Side-chain variants of a minibinder against an ABC transporter ATP-binding protein

An isoleucine near the end of a helix formed a hydrophobic landmark at the binding site on the target, an ABC transporter ATP-binding protein from Bacilli. A 67-residue minibinder was varied against this site, and each mutant was compared with the template, meaning the best design up to that point. All structures and effects on binding were computed rather than measured.

The target sequence was: MNEIITLKNIQLELKKTCVFQNLNFSCKQGEIIGITGANGSGKSVLFKLIAGLYSPSYGEVLINGENIVPERKIPANLGALIEEPGFINYYSGFKNLQYLASIRGVVGNQEINDTLKIVGLYEQKDQKVKTYSLGMRKKLGIAQAIMENPSILLLDEPMNALDKSSVENMRTLFRKLSSEKGTTILIASHSEEDIRILCDKVYAIEDKVCTLCSD

The first template was: MEEENLREIQKIFRRAGVSDERLMAFLEEVKADKELPGELLQMALEGAAGEHNEHLKNLAKRSVESM

Predicted starting complex, target first:
């Protein structure tokens, strides 16, 4: 079985608004997939469906071949940056991650520090989050999403607010996760350059469906 | 902590794949936090639920106050 994520004939209504109608999507393990579309087209909603946070009105969501819809399962081994994380502003970036990691208990301080180095936030890890720029908050969110070594990574606008050198660092990171660890990555982005550089395939959300745009 | 609040918290965390044992260990950390235990529990609840809303904020606040 080569496909890690499959959405079949999805219909979804939120607050009596039809968001998706007969939406189909699939990707293979280890691919980096770009998701494009106008704001409000449903990019974050697509990610919430995959993460098990929303249930479709009709259709199937298969993660590793298992339909997660019947029991509203939250897929294991998934990292996500879908909305701004609710970090505690008066705690340091490190302390925030330490508490979040303690919930599942699968990574410790060494993995947290390594992740902070990877995202370029290690030198500021002990500063309170209230002093972080928007870019630093984004880096902390990426760190939170990757620190537990997920097999599926859902990233909503992960490059937004990052300076040029940080964007390059993140491109390298995401390619390494995909190529070396087989991580499957979905990236919602308005940056045509990031999509072109990073993504193996691109889907566009338009008119309540998801359409493959490139190879 | 009030029994009803604990049951609601357990339901949220079970759905997120967190065992009751792990949750109870985490709640002891919240209880021991001398700075911002309410914000700590709120962050964990919001992360587990995948959403931010006033209900989760109030649940965290009530639960910490009754610890």
């Amino acid at each position: 079985m080569n496909e890690i994520i499959t959405l079949k004939n999805i219909q979804l209504e939120l607050k009596k608004t039809c968001v998706f109608q007969n939406l189909n999507f699939s990707c293979k393990q280890g691919e980096i997939i770009g998701i494009t579309g106008a704001n409000g087209s449903g990019k974050s909603v697509l990610f919430k469906l995959i993460a098990g946070l929303y249930s479709p009105s009709y259709g199937e969501v298969l993660i590793n071949g298992e339909n997660i819809v019947p029991e509203r399962k939250i897929p294991a081994n998934l990292g996500a940056l879908i909305e701004e994380p609710g970090f505690i502003n008066y705690y340091s970036g490190f302390k925030n991650l330490q508490y979040l990691a303690s919930i599942r208990g699968v990574v410790g301080n060494q993995e947290i520090n390594d992740t902070l180095k990877i995202v370029g936030l290690y030198e500021q890890k002990d500063q309170k989050v209230k002093t972080y720029s928007l870019g630093m908050r984004k880096k902390l969110g990426i760190a939170q999403a990757i620190m537990e070594n997920p097999s599926i990574l859902l990233l909503d606008e992960p490059m937004n607010a990052l300076d040029k050198s940080s964007v390059e660092n993140m491109r390298t990171l995401f390619r390494k996760l995909s190529s070396e660890k087989g991580t499957t990555i979905l990236i919602a982005s308005h940056s045509e350059e990031d999509i072109r550089i990073l993504c193996d395939k691109v889907y566009a959300i338009e008119d309540k469906v998801c359409t493959l745009c490139s190879d | 902590m009030e029994e009803e609040n604990l049951r609601e918290i357990q339901k949220i965390f079970r759905r997120a794949g967190v065992s009751d044992e792990r949750l109870m260990a985490f709640l002891e950390e919240v209880k021991a936090d001398k700075e911002l235990p309410g914000e700590l529990l709120q962050m964990a609840l919001e992360g587990a639920a995948g959403e931010h809303n006033e209900h989760l904020k109030n649940l965290a606040k009530r639960s910490v106050e009754s610890m």

At the outset, binder Phe13, Val18 and Phe26 gathered around that isoleucine, Ile103. The loop after the binder's second helix met target Tyr90, Tyr91, Lys95 and Tyr99, while its third helix lay against target Ile88 and nearby side chains.

After the swap of phenylalanine 26 to leucine, the binder showed a loss in predicted affinity relative to the template. This second-helix position still touched target Ile103, but binder Phe13 no longer did, and the backbone of binder Ala16 lost its hydrogen bond to target Arg104. New third-helix contacts apparently did not compensate.

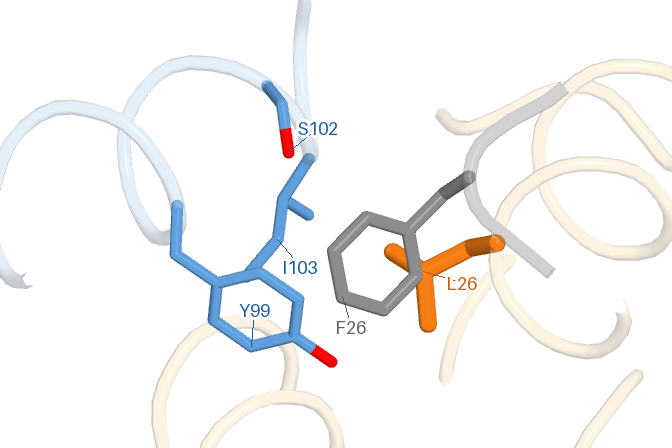
Phenylalanine 26 to leucine, with the old side chain in gray, the new one in orange, and target Tyr99, Ser102 and Ile103 in blue. Only one of the repeated predictions is pictured each time, with dashes for its possible hydrogen bonds; the text follows the consensus of the predictions, so the two can differ.

As for aspartate 33 to threonine with leucine 36 to alanine, the mutant was predicted to bind worse. In the template's loop, Asp33 hydrogen-bonded to target Tyr91 and Tyr99, and Leu36 rested on target Tyr90 and Tyr91. The mutant could not be placed reliably, and neither swap could be blamed alone.

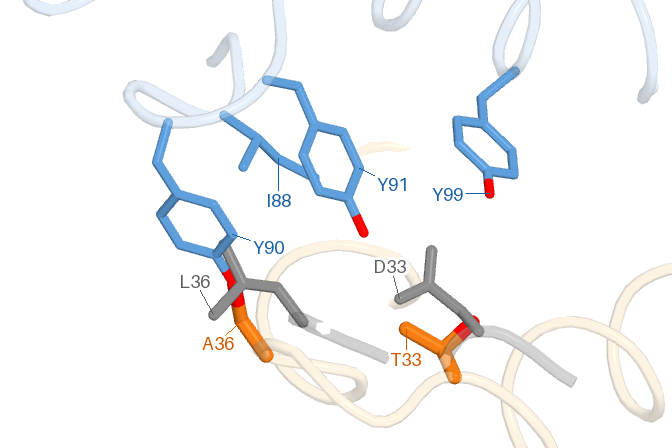
Aspartate 33 to threonine and leucine 36 to alanine, beside target Ile88, Tyr90, Tyr91 and Tyr99.

With histidine 52 changed to lysine, modelled recognition of the target improved. The histidine, in a binder loop, had only grazed target residues Glu83 to Gly86. The lysine donated a hydrogen bond to the backbone of target Glu84, and binder Met43 gained contact with target Gly86. A long, positive side chain plausibly suited this acidic stretch, and the mutant became the template.

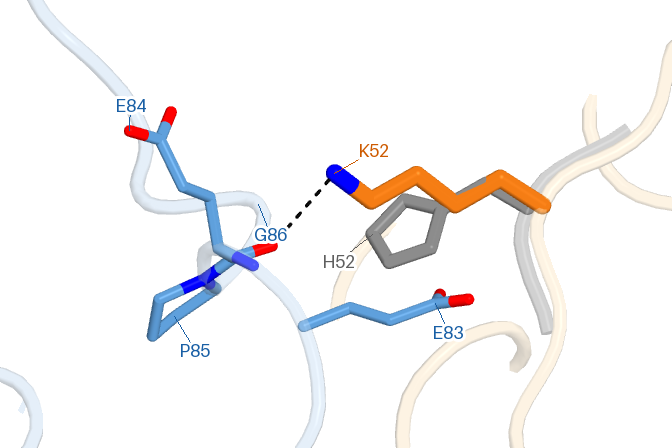
Histidine 52 to lysine, beside target Glu83, Glu84, Pro85 and Gly86.

When glutamate 39 to isoleucine was applied, predicted binding weakened greatly. The glutamate, on the third helix, had leaned against target Ile88, so a hydrophobic replacement might have seemed compatible. No dependable bound arrangement emerged, however, and the contacts left the loss unexplained.

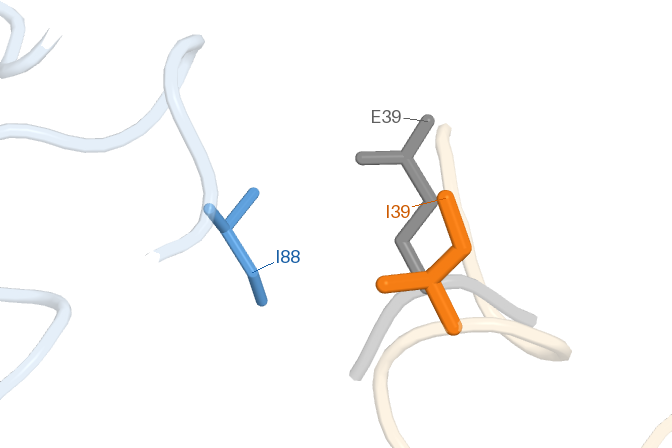
Glutamate 39 to isoleucine, beside target Ile88.

Modelling methionine 43 to leucine suggested far poorer binding. One helical turn further along, the methionine had fitted among target Gly86, Ile88 and Leu100. The mutant's position on the target was uncertain, but the shorter, branched leucine may have been unable to follow the methionine's flexible reach.

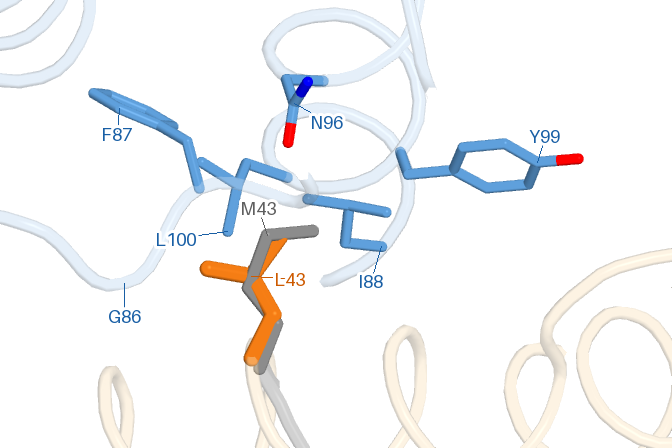
Methionine 43 to leucine, among target Gly86, Phe87, Ile88, Asn96, Tyr99 and Leu100.

After aspartate 33 was swapped to asparagine, computed affinity fell below that of the template. The amide kept the hydrogen bond to target Tyr91 but not that to Tyr99, and binder Glu35 and Leu36 also gave up contacts with Tyr91. A carboxylate, which accepts hydrogen bonds at both oxygens, seemed better able to bridge the tyrosines.

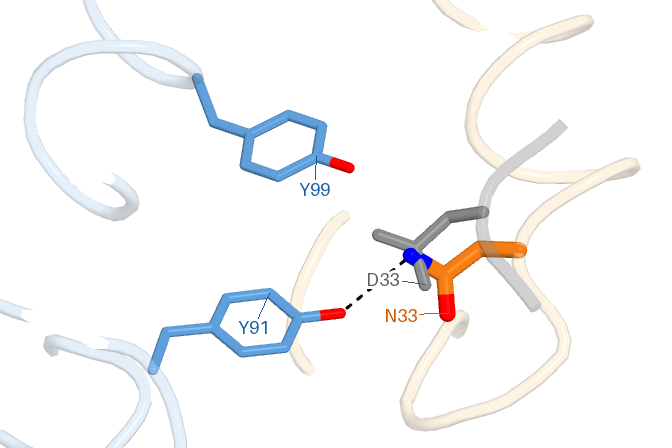
Aspartate 33 to asparagine, beside target Tyr91 and Tyr99.

As for aspartate 33 to lysine, the mutant ended up binding far worse in the prediction. No trustworthy complex was obtained. Replacing a short acceptor with a long, positive donor presumably broke the bridge between target Tyr91 and Tyr99.

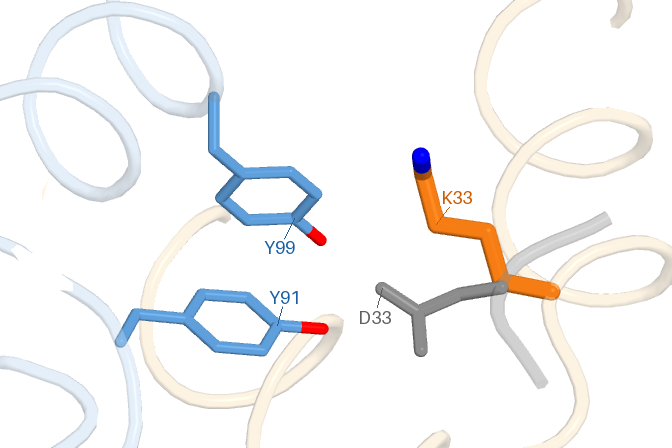
Aspartate 33 to lysine, beside target Tyr91 and Tyr99.

Once glycine 47 was changed to tyrosine, predicted recognition improved greatly. The glycine, in the third helix, had made no lasting contact. The tyrosine lay against target Leu100 and Ile103 and hydrogen-bonded to target Arg104 and Glu148. Its ring and hydroxyl appeared well matched to a hydrophobic patch with a charged rim, and the swap joined Lys52 in the template.

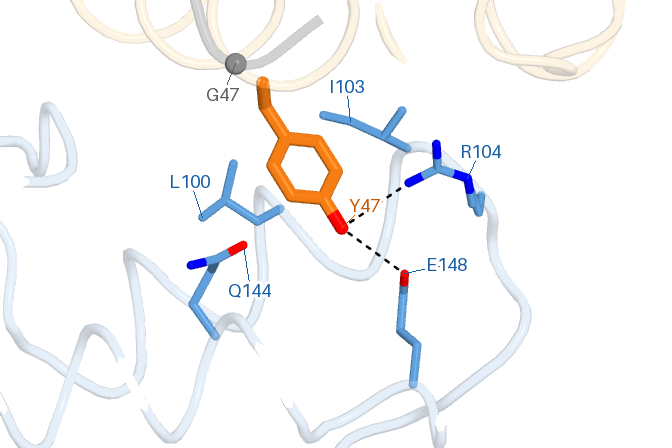
Glycine 47 to tyrosine, among target Leu100, Ile103, Arg104, Gln144 and Glu148.

When tyrosine 47 to serine was applied, the modelled association weakened sharply. Serine merely brushed target Leu100 and lost the contacts with Ile103, Arg104 and Glu148. A hydroxyl was evidently of little use without the ring to cover the patch and carry it outward.

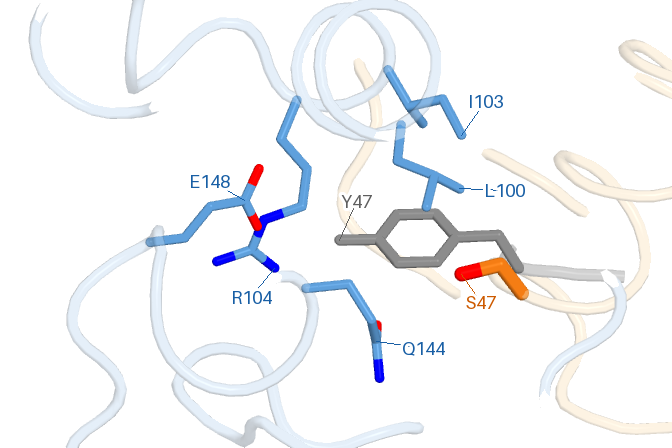
Tyrosine 47 to serine, among target Leu100, Ile103, Arg104, Gln144 and Glu148.

Calculations on arginine 15 to glutamate with phenylalanine 26 to tryptophan suggested much poorer binding. The arginine, on the first helix, had hydrogen-bonded to the backbone of target Gly52 and Arg72 and lain against Arg72 and Ile74, whereas glutamate scarcely reached Ile74. The tryptophan kept contact with target Ile103 and added a hydrogen bond to Ser102, but the binder's loop lost contacts with target Tyr90 and Tyr91. The effects of the two swaps could not be separated.

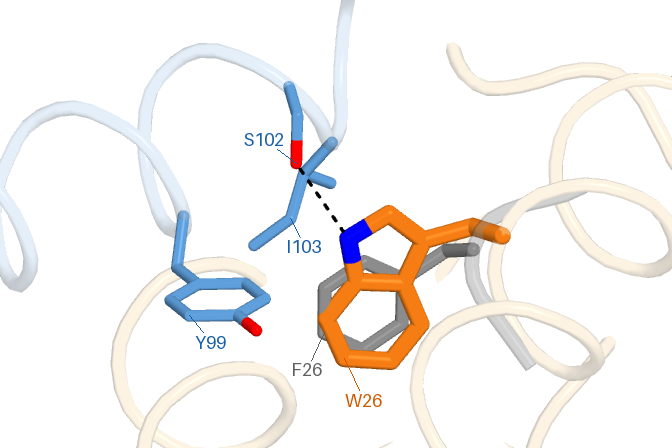
Phenylalanine 26 to tryptophan, beside target Tyr99, Ser102 and Ile103.

After the single swap of arginine 15 to tyrosine, the binder showed a large loss in predicted affinity. Its placement was unresolved. Arginine's hydrogen bonds to the target backbone, which tyrosine could hardly reproduce, probably outweighed any repulsion from the nearby positive charge of target Arg72.

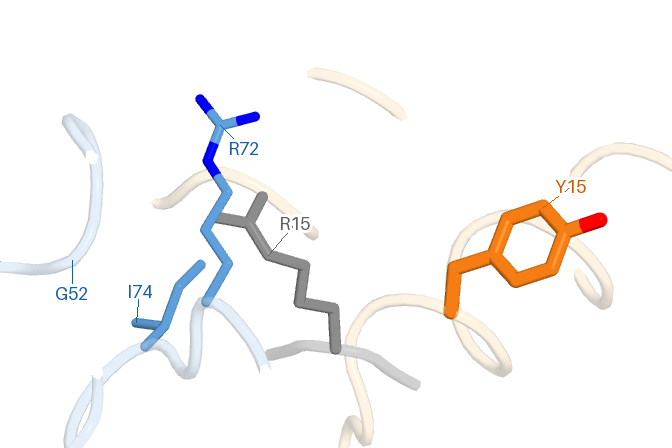
Arginine 15 to tyrosine, with the mutant laid onto the template's pose beside target Gly52, Arg72 and Ile74.

As for arginine 15 to serine with leucine 36 to lysine, computed binding was far worse. Serine lost the arginine's hydrogen bonds, and lysine retained target Tyr90 but let go of Tyr91. The bond from binder Asp33 to target Tyr99 and the salt bridge from binder Glu35 to target Lys95 also disappeared. Either swap could have contributed.

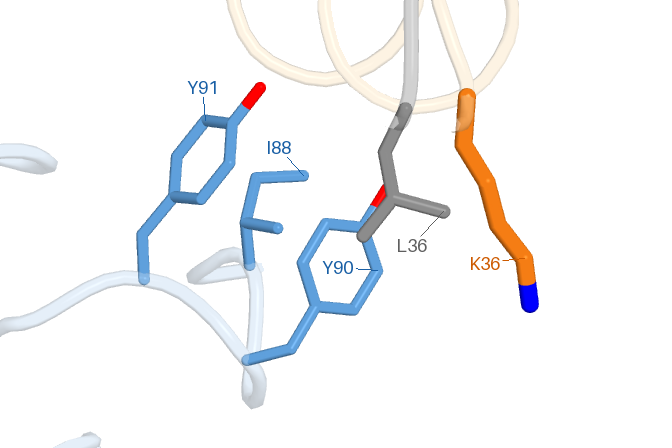
Leucine 36 to lysine, beside target Ile88, Tyr90 and Tyr91.

With leucine 36 changed to histidine, predicted recognition deteriorated. Histidine still lay against target Tyr90 and Tyr91, but the backbone hydrogen bond to Tyr91 was gone, as were the loop's links to target Tyr99 and Lys95. Leucine may therefore have helped to position its polar neighbours.

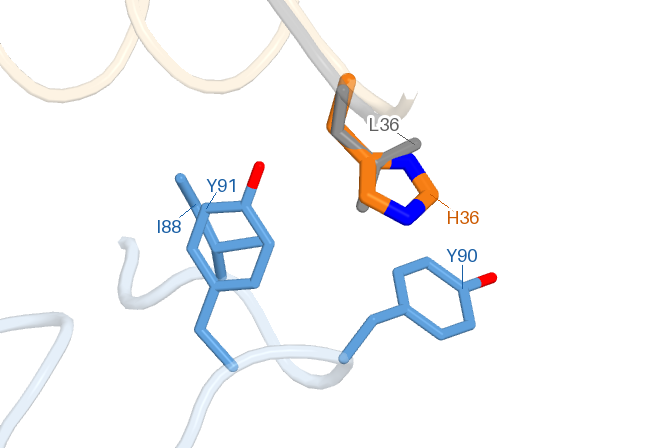
Leucine 36 to histidine, beside target Ile88, Tyr90 and Tyr91.

When glutamate 29 to isoleucine and alanine 48 to leucine were applied together, modelled binding strengthened. On the second helix, position 29 traded a hydrogen bond to target Ser102 for packing against Tyr99. On the third, leucine reached target Ile103, where alanine had only skimmed Ile74. Binder Arg22 gained hydrogen bonds to the backbone of target Ile103 and Arg104, although binder Phe13 left Ile103 and binder Tyr47 lost its bond to Arg104. Broader hydrophobic coverage was a likely reason, with neither swap isolated, and both entered the template.

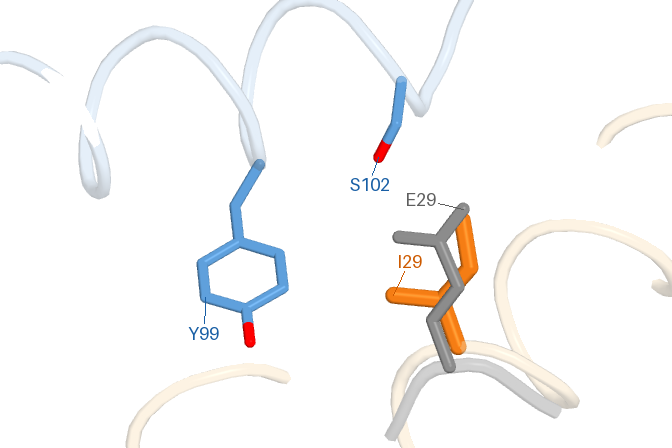
Glutamate 29 to isoleucine, beside target Tyr99 and Ser102.

Modelling glycine 38 to alanine suggested essentially unchanged binding. Neither residue, early in the third helix, engaged the target consistently. Binder Phe13 regained target Ile103 without evident benefit, and the swap was not kept.

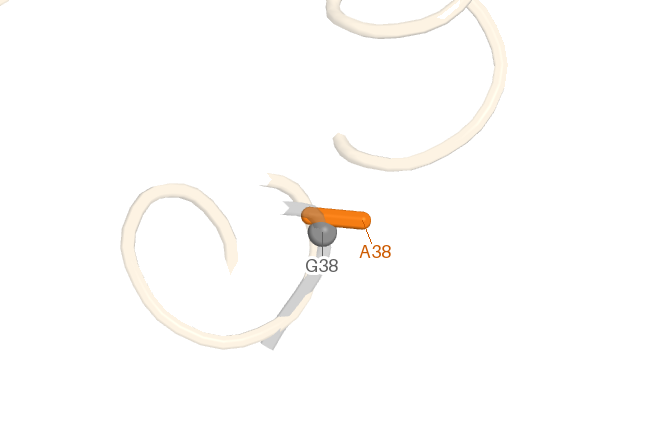
Glycine 38 to alanine, with no target residue close enough to be drawn.

After phenylalanine 26 to leucine was repeated on the current template, predicted affinity fell. Leucine touched target Tyr99 as well as Ile103, but hydrogen bonds were lost from binder Arg15 to target Arg72 and from binder Asp33 to target Tyr99. In both backgrounds, the phenyl ring seemed to support contacts beyond its own.

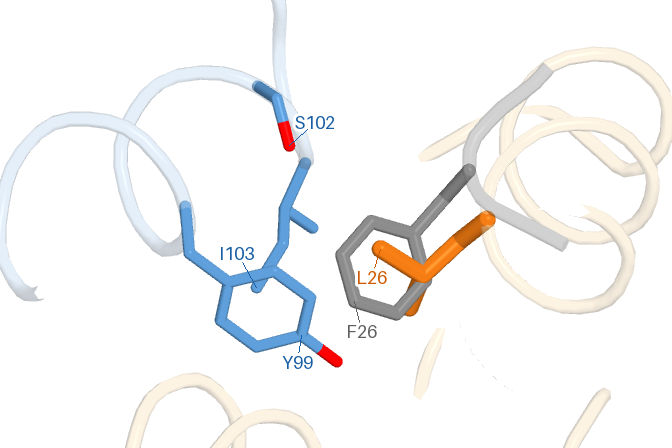
Phenylalanine 26 to leucine on the later template, beside target Tyr99, Ser102 and Ile103.

As for arginine 15 to tyrosine with methionine 43 to tyrosine, the mutant was expected to bind far worse. Binder Tyr15 lacked the arginine's backbone bonds, while Tyr43 kept contact with target Phe87, Ile88 and Leu100 and added Gly86 and Asn96. Since Tyr15 alone had been very costly, it might have accounted for the loss, leaving the effect of Tyr43 unknown.

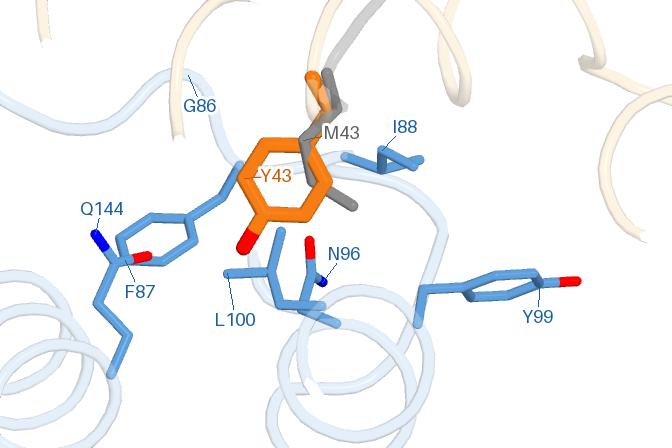
Methionine 43 to tyrosine, among target residues including Gly86, Phe87, Ile88, Asn96 and Leu100.

Once aspartate 33 to proline and alanine 44 to threonine were made, predicted recognition deteriorated severely. No credible bound structure resulted. Proline could not supply the aspartate's hydrogen bonds, and threonine may have crowded target Ile103, against which the alanine had sat, but their shares remained unclear.

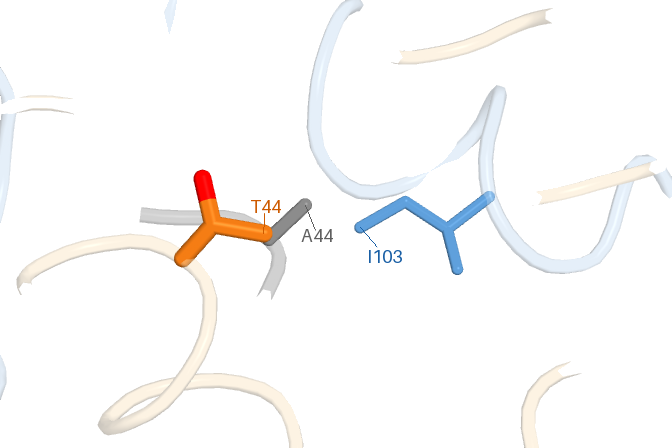
Alanine 44 to threonine, beside target Ile103.

The best design overall thus carried Ile29, Tyr47, Leu48 and Lys52. It was predicted to bind far better than the starting design, and its interface was modelled with confidence.

Its sequence was: MEEENLREIQKIFRRAGVSDERLMAFLEIVKADKELPGELLQMALEYLAGEKNEHLKNLAKRSVESM

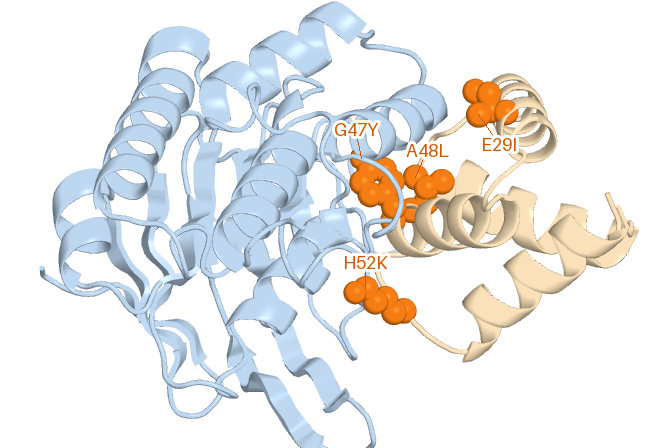
The final complex, with the target in pale blue, the binder in pale orange, and the side chains that differ from the start as orange spheres.

Taken together, the predictions favored a binder that covered target Tyr99, Leu100 and Ile103 with hydrophobic side chains: phenylalanine at position 26, tyrosine at 47, and isoleucine at 29 paired with leucine at 48. Beside these, methionine at 43 and glutamate at 39 lay against target Ile88. The favored polar anchors were arginine at 15 and lysine at 52, both donating hydrogen bonds to the target backbone, and aspartate at 33, bridging target Tyr91 and Tyr99 with leucine at 36 alongside. The predictions disfavored a small residue at 47, leucine at 26 or 43, isoleucine at 39, tyrosine at 15, histidine at 36, and an amide or positive charge at 33.